Engineer: The target is the Fido domain-containing protein from Clostridium muellerianum.

Target sequence: MKGKVYCEVLKEYKVPSSNDEKAIYLVRYGYVDWYRDGNKRLAVYILMQYNSRIKYINPAHLLVEKDKNGRSDFSRVMKMIGLLMREFKLSDRTK

Starting minibinder: MSEEDEIRKVGFKDTDENGKIILYIELVGPKEDLIEALKEMKELFKDKSKEVAEKAEEKLKEVEE

Predicted structure:
């Protein structure tokens, strides 16, 4: 394997996990070499940070159970993804 | 405890064909909340990533069965 998958971060939102006070969802827009072929592309993605360390190889566990205000970790994270997609004009088609 | 409405997990390891949206996530929670979340994902991504929206629909059908 060559090089890092996740490269320069251009924007990041942090969403605290409702399940663990030391866990944070990192919602990012930045350069990613997802196929490890040297071609970096701008992408929106989610990582999990636990105890100030990012867990790159684990999926982010988005709790979907709603709290008393009708919101979940999932909905809060998806709101941030929506903001990133809007700000950076992501669409179904590439130019 | 093993009631059908207990905690369920649905995993994604997907990116759109252009690599602009990368989801490596696991949705975790009760069935009814999971169904609502998958519907929200389908709607959120239907004009942003066909692949993600189609995968959300696929998972929704599996959970509703």
């Amino acid at each position: 394997m060559k090089g890092k998958v996740y490269c320069e971060v251009l924007k990041e939102y942090k969403v605290p996990s409702s399940n663990d006070e030391k866990a944070i969802y990192l919602v990012r827009y930045g350069y990613v070499d997802w196929y490890r072929d040297g071609n970096k592309r701008l992408a929106v993605y989610i990582l999990m940070q636990y105890n100030s360390r990012i867990k790159y190889i684990n999926p982010a566990h988005l709790l979907v159970e709603k709290d008393k205000n009708g919101r979940s970790d999932f909905s809060r994270v998806m709101k941030m993804i929506g903001l990133l997609m809007r700000e950076f004009k992501l669409s179904d088609r590439t130019k | 405890m093993s009631e059908e409405d207990e905690i369920r997990k649905v995993g994604f390891k997907d990116t759109d064909e252009n690599g602009k949206i990368i989801l490596y996530i696991e949705l975790v929670g009760p069935k009814e909340d999971l169904i609502e979340a998958l519907k929200e994902m389908k709607e959120l991504f239907k004009d942003k990533s066909k692949e993600v929206a189609e995968k959300a629909e696929e998972k929704l059908k599996e959970v509703e069965e």

Analyst: All structures and changes in binding described here are predicted, not measured.

Engineer: What does E26V/K48Y do? The binder's strand residue E26 hydrogen-bonds to target H61, and its loop residue K48 rests against target M85.

Analyst: Computed binding goes up, and this becomes the baseline. V26 keeps the backbone bonds to target A60 and L62 and contacts P59 and H61, while Y48 covers target M85, L90 and S91. Valine suits a strand and tyrosine can bury more nonpolar surface, so either may contribute.

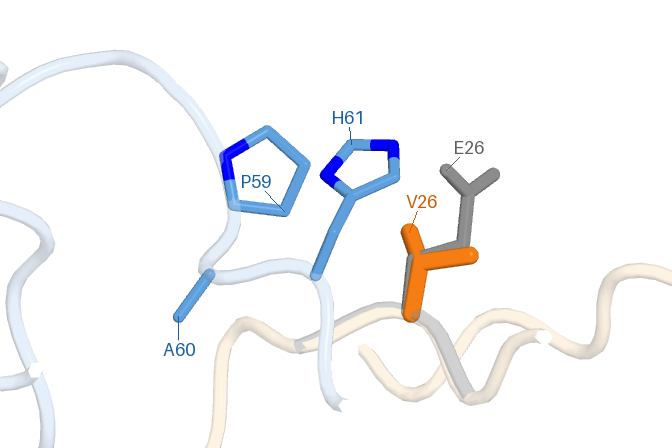
E26V beside target P59, A60 and H61, with the old side chain gray, the new one orange and target residues blue. Each close-up shows one of several predicted models, with close polar atoms joined by dashes; a bond that most other predictions lack is treated as absent in the text.

Engineer: And K20E/Y24N? K20, in a loop, touches target L90, and Y24, on the strand, lies against target N58 and P59.

Analyst: The pair is predicted to be neutral, so the baseline stays. E20 gains a salt bridge to target R93 and N24 bonds to the backbone of target I57. Contacts lost elsewhere, with target W34, R41 and D92, may offset those gains.

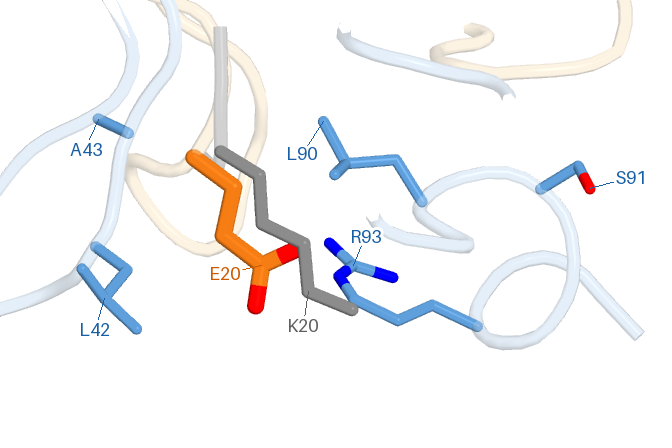
K20E near target L90, S91 and R93.

Engineer: What about Y24S/L27V/G29W/D47W? Along the strand, Y24 meets target N58 and P59, L27 meets target L62, V64 and F74, and G29 grazes V64. Loop residue D47 bonds to target S91 and D92.

Analyst: Predicted affinity falls sharply, and the binder cannot be placed reliably. Shortening L27 or crowding position 29 with tryptophan could spoil the fit, but the replacements cannot be separated.

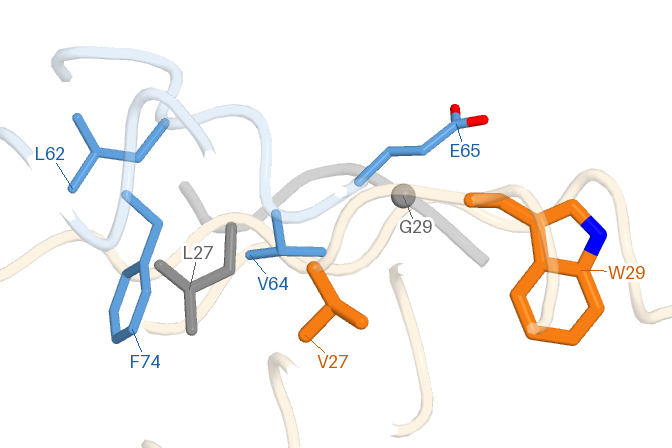
L27V and G29W overlaid on the baseline pose, near target L62, V64, E65 and F74.

Engineer: How does P30R/E36V/A37M fare? Loop residue P30 touches target E65. In the binder's first helix, E36 pairs with target K66, and A37 sits against target V64 and F74.

Analyst: It is a large predicted loss. R30 and V36 make no lasting contact, while M37 keeps alanine's partners. Methionine may be too bulky there, although losing the proline or putting valine in a helix could also matter.

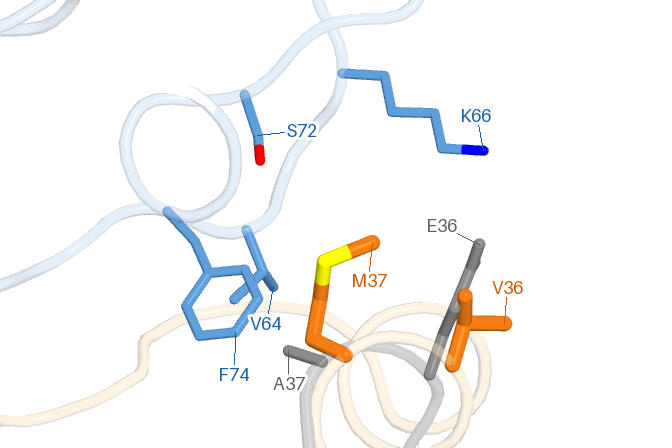
A37M and E36V with target V64, K66 and F74.

Engineer: Consider K20E/P30K/K39E/D47N. K20 touches target L90, P30 touches target E65, and D47 bonds to target S91 and D92. K39, on the helix, has no regular partner.

Analyst: Predicted affinity rises, and all four replacements join the baseline. E20 again bridges to target R93, and binder K13 and Y24 pick up target W34. K30 and E39 have no stable contacts, and N47 only brushes the target. The salt bridge is a plausible contributor, but it brought no net gain alongside Y24N.

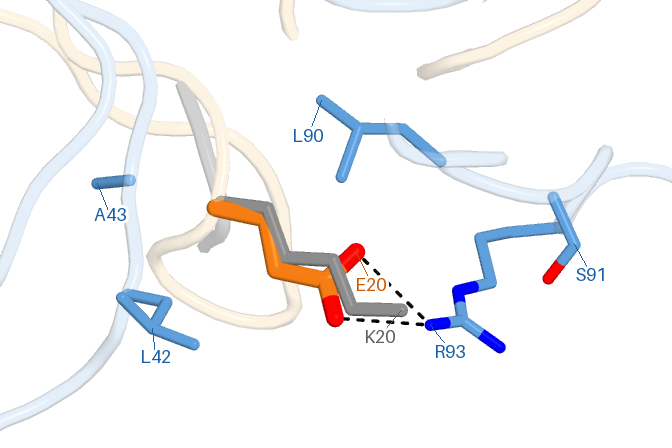
K20E among target L42, A43, L90 and R93.

Engineer: What happens with I22K/Y24N? Both are on the strand, I22 against target V32, W34 and A43, and Y24 against target W34, N58 and P59.

Analyst: Computed binding holds level, and the candidate is not kept. K22 still touches target W34, N24 still touches target P59, and both retain their backbone bonds. That pairing may matter more here than large hydrophobic side chains do.

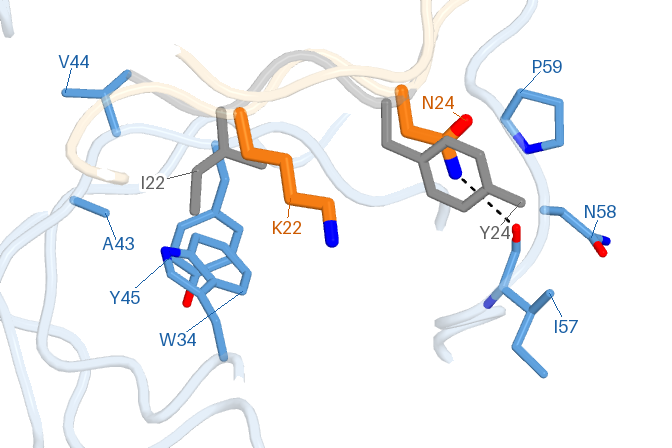
Y24N and I22K beside target W34, V44, I57 and P59.

Engineer: And N18D/E20S/I21P/V26E? In the binder's loop, N18 bonds to target R41, E20 to target V44 and R93, and I21 leans on target M85. V26 contacts target P59 and H61.

Analyst: This is predicted to be strongly deleterious. S20 loses both the backbone bond and the salt bridge, and D18 and P21 hardly reach the target. E26 regains its hydrogen bond to target H61, so the damage seems to center on the loop, which proline may distort.

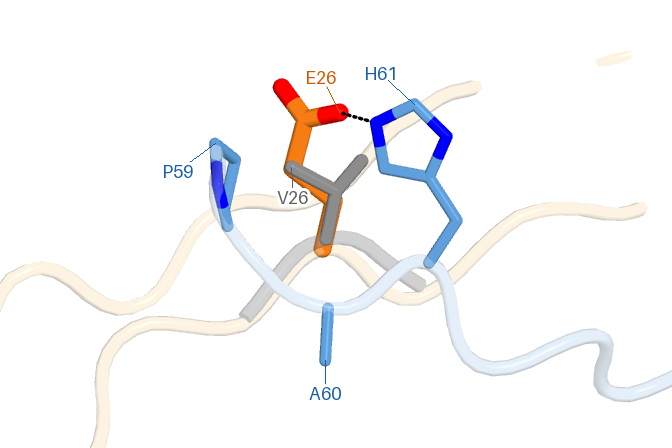
V26E next to target P59, A60 and H61.

Engineer: What of G19S/E36Q/F45Q? G19, in the loop, skims target L42 and A43. On the helix, E36 pairs with target K66 and F45 nestles among target M78, I81 and M85.

Analyst: Computed binding drops steeply, with no dependable bound arrangement. A polar glutamine probably cannot replace phenylalanine on that hydrophobic patch, though the loop may also need glycine's flexibility.

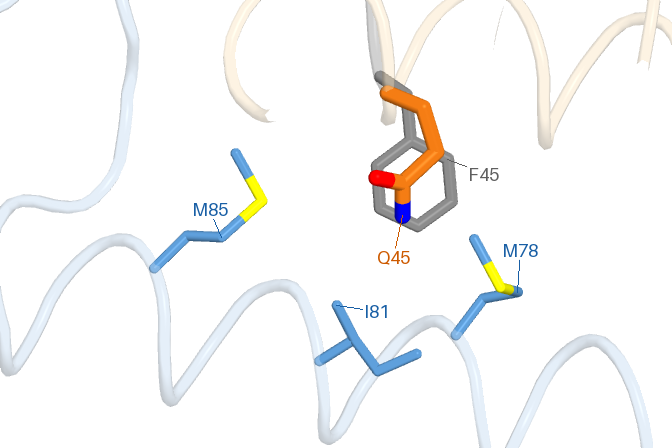
F45Q with target M78, I81 and M85.

Engineer: How about K13L/I22M/A37G/L44H? On the strands, K13 touches target W34 and I22 touches target V32, W34 and A43. On the helix, A37 meets target V64 and F74, and L44 meets target M78 and M85.

Analyst: The set is predicted to be harmful. On the target, L13 loses W34, M22 loses V32, G37 scarcely reaches F74, and H44 keeps only M78. Thinner hydrophobic packing is the likely cause, and glycine may also loosen the helix.

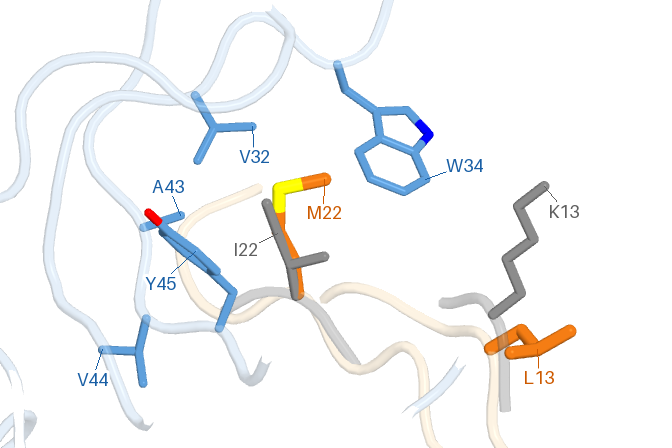
I22M and K13L near target V32, W34 and A43.

Engineer: Take E20Y/I22Q/I25L/E40P. E20 bridges to target R93, and I22 covers target V32, W34 and A43. Strand residue I25 contacts target I46 and L62, and helix residue E40 lies on target F74.

Analyst: A large predicted loss follows. The salt bridge disappears, Q22 packs only against target W34, L25 shifts to target A60, and P40 leaves F74. Proline inside a helix is a natural suspect, though it is not tested alone.

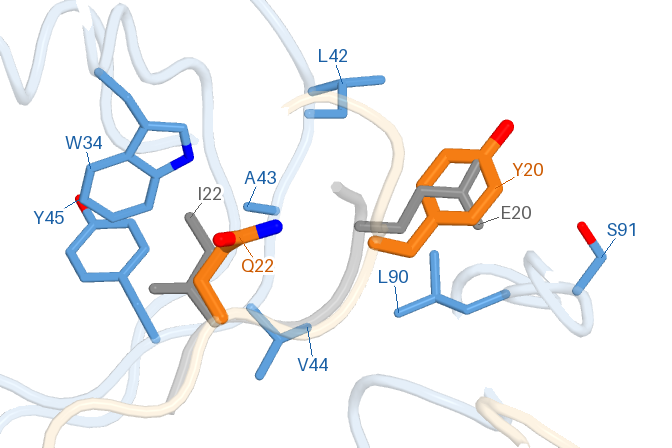
I22Q and E20Y beside target W34, V44 and L90.

Engineer: What does D14A/I22K/Y24N give? D14, on the first strand, has no consistent target contact. I22 lies against target V32, W34 and A43, and Y24 against target W34, N58 and P59.

Analyst: It gives a predicted gain and becomes the baseline. K22 and N24 keep their backbone bonds, while binder G19, I21 and L23 gain contacts with target W34, L90 and I46, respectively. Since I22K/Y24N alone is neutral, D14A makes the difference in this background. A14 has no lasting contact either, so direct packing does not explain it. Perhaps alanine suits the strand better than aspartate.

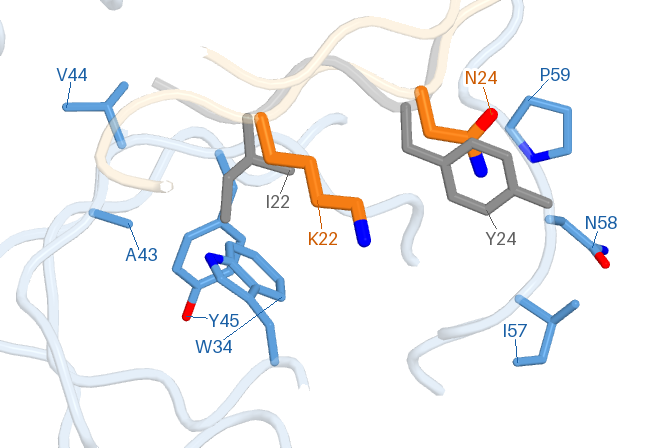
Y24N and I22K with target W34, A43, N58 and P59.

Engineer: And T15I/E32K/A53V? These sit on the binder's first strand, first helix and second helix, none in regular contact with the target.

Analyst: Predicted affinity is about the same, so the baseline stands. I15 reaches target W34, but packing contacts with target I46, M78 and M85 are lost elsewhere, possibly cancelling the benefit.

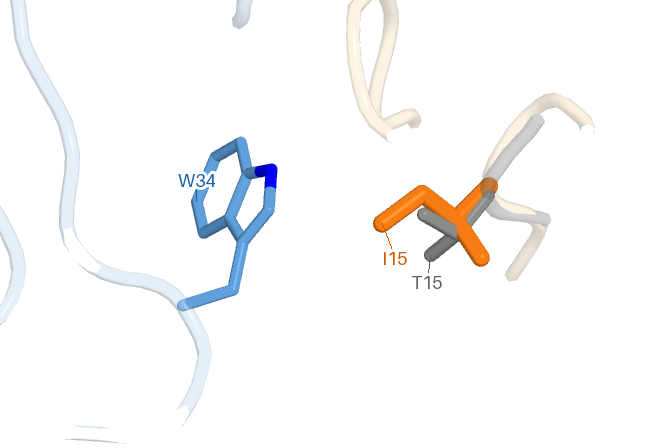
T15I beside target W34.

Engineer: What about G11P/E32K/E51D, in the same three segments and likewise without firm target contacts?

Analyst: They are predicted to be harmless but are not adopted. None of the new residues engages the target, which may be why even proline is tolerated, although binder L27 loses its contact with target L62.

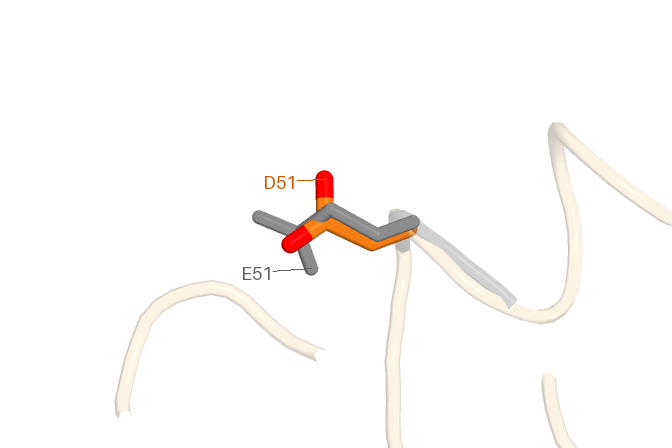
E51D, with no target residue close enough to draw.

Engineer: How does E36N/E40F do? On the helix, E36 forms the salt bridge with target K66, and E40 rests on target F74.

Analyst: Computed binding is essentially unchanged, and the baseline stays. N36 gives up the bridge, while F40 spans target F74 and M78. Either the effects balance or neither matters much.

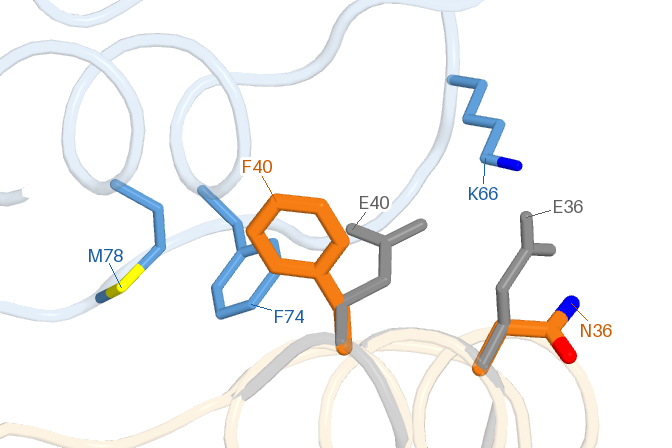
E40F and E36N near target K66, F74 and M78.

Engineer: And K9E/L27D/F45Y? K9, on the first strand, grazes target H61. L27 sits against target L62, V64 and F74, and F45 against target I81 and M85.

Analyst: Predicted affinity falls a long way, and no trustworthy pose emerges. Aspartate would put a charge into a hydrophobic cluster, and tyrosine would bring a hydroxyl to another nonpolar patch. Either could be costly.

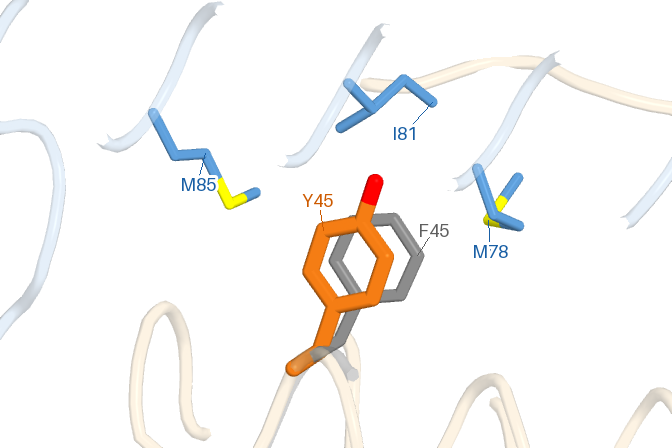
F45Y beside target M78, I81 and M85.

Engineer: What comes of K9A/I25L/E40Y? K9 lightly touches target H61, I25 contacts target L62, and E40 contacts target F74.

Analyst: The candidate is predicted to be neutral and is set aside. L25 keeps target L62, and Y40 covers target F74 and M78. Leucine seems acceptable at 25, and aromatics at 40, which adds to the suspicion of proline in the earlier E40P candidate.

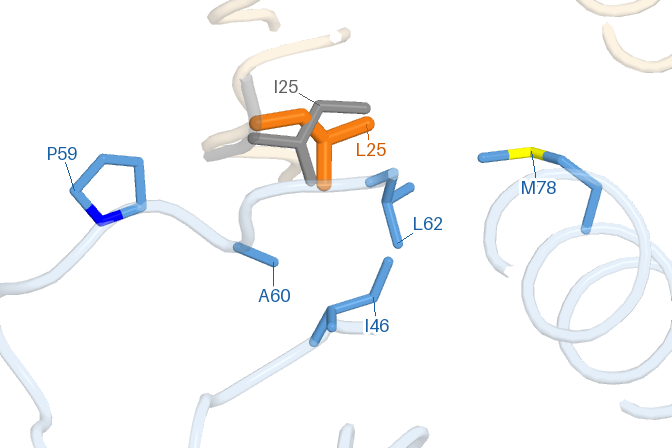
I25L among target I46, A60, L62 and M78.

Engineer: Which design is best overall?

Analyst: The one carrying D14A/K20E/I22K/Y24N/V26 in place of E26, together with P30K/K39E/D47N/K48Y. Its computed binding is far above that of the start, and its interface is modelled with confidence.

Final sequence: MSEEDEIRKVGFKATDENGEIKLNIVLVGKKEDLIEALEEMKELFKNYSKEVAEKAEEKLKEVEE

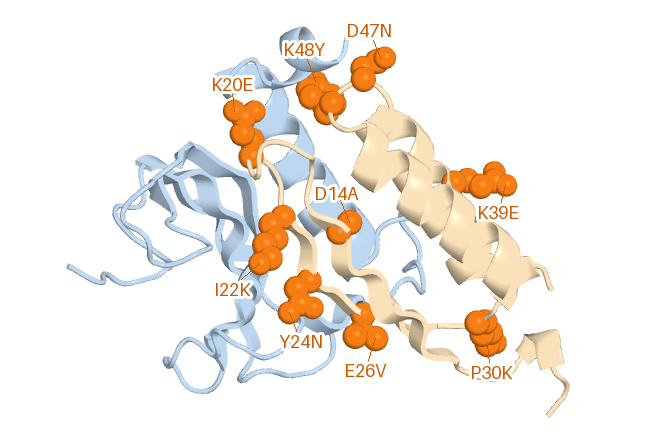
The final complex, with the target pale blue, the binder pale orange and side chains that differ from the start as orange spheres.

Engineer: So what does this target want from a binder?

Analyst: The predictions favor a strand whose backbone, at binder positions 22, 24, 26 and 28, pairs with target V44, A60, L62 and V64. Lysine at 22 and asparagine at 24 preserve that pairing, and the best design has valine at 26.

Beside the strand, they favor hydrophobic packing: leucine at 27 and a small alanine at 37 against target V64 and F74, then M41, L44 and F45 along the target helix bearing F74, M78, I81 and M85. Tyrosine at 48, over target M85 and L90, and glutamate at 20, facing target R93, both accompany predicted gains, though neither is isolated. Alanine is favored over aspartate at 14, while the salt bridge from 36 appears dispensable, at least with phenylalanine at 40.

The predictions argue against charged or polar groups at 27 and 45, methionine or glycine at 37, and proline at 21 or 40. Each of those warnings is inferred from candidates with several replacements.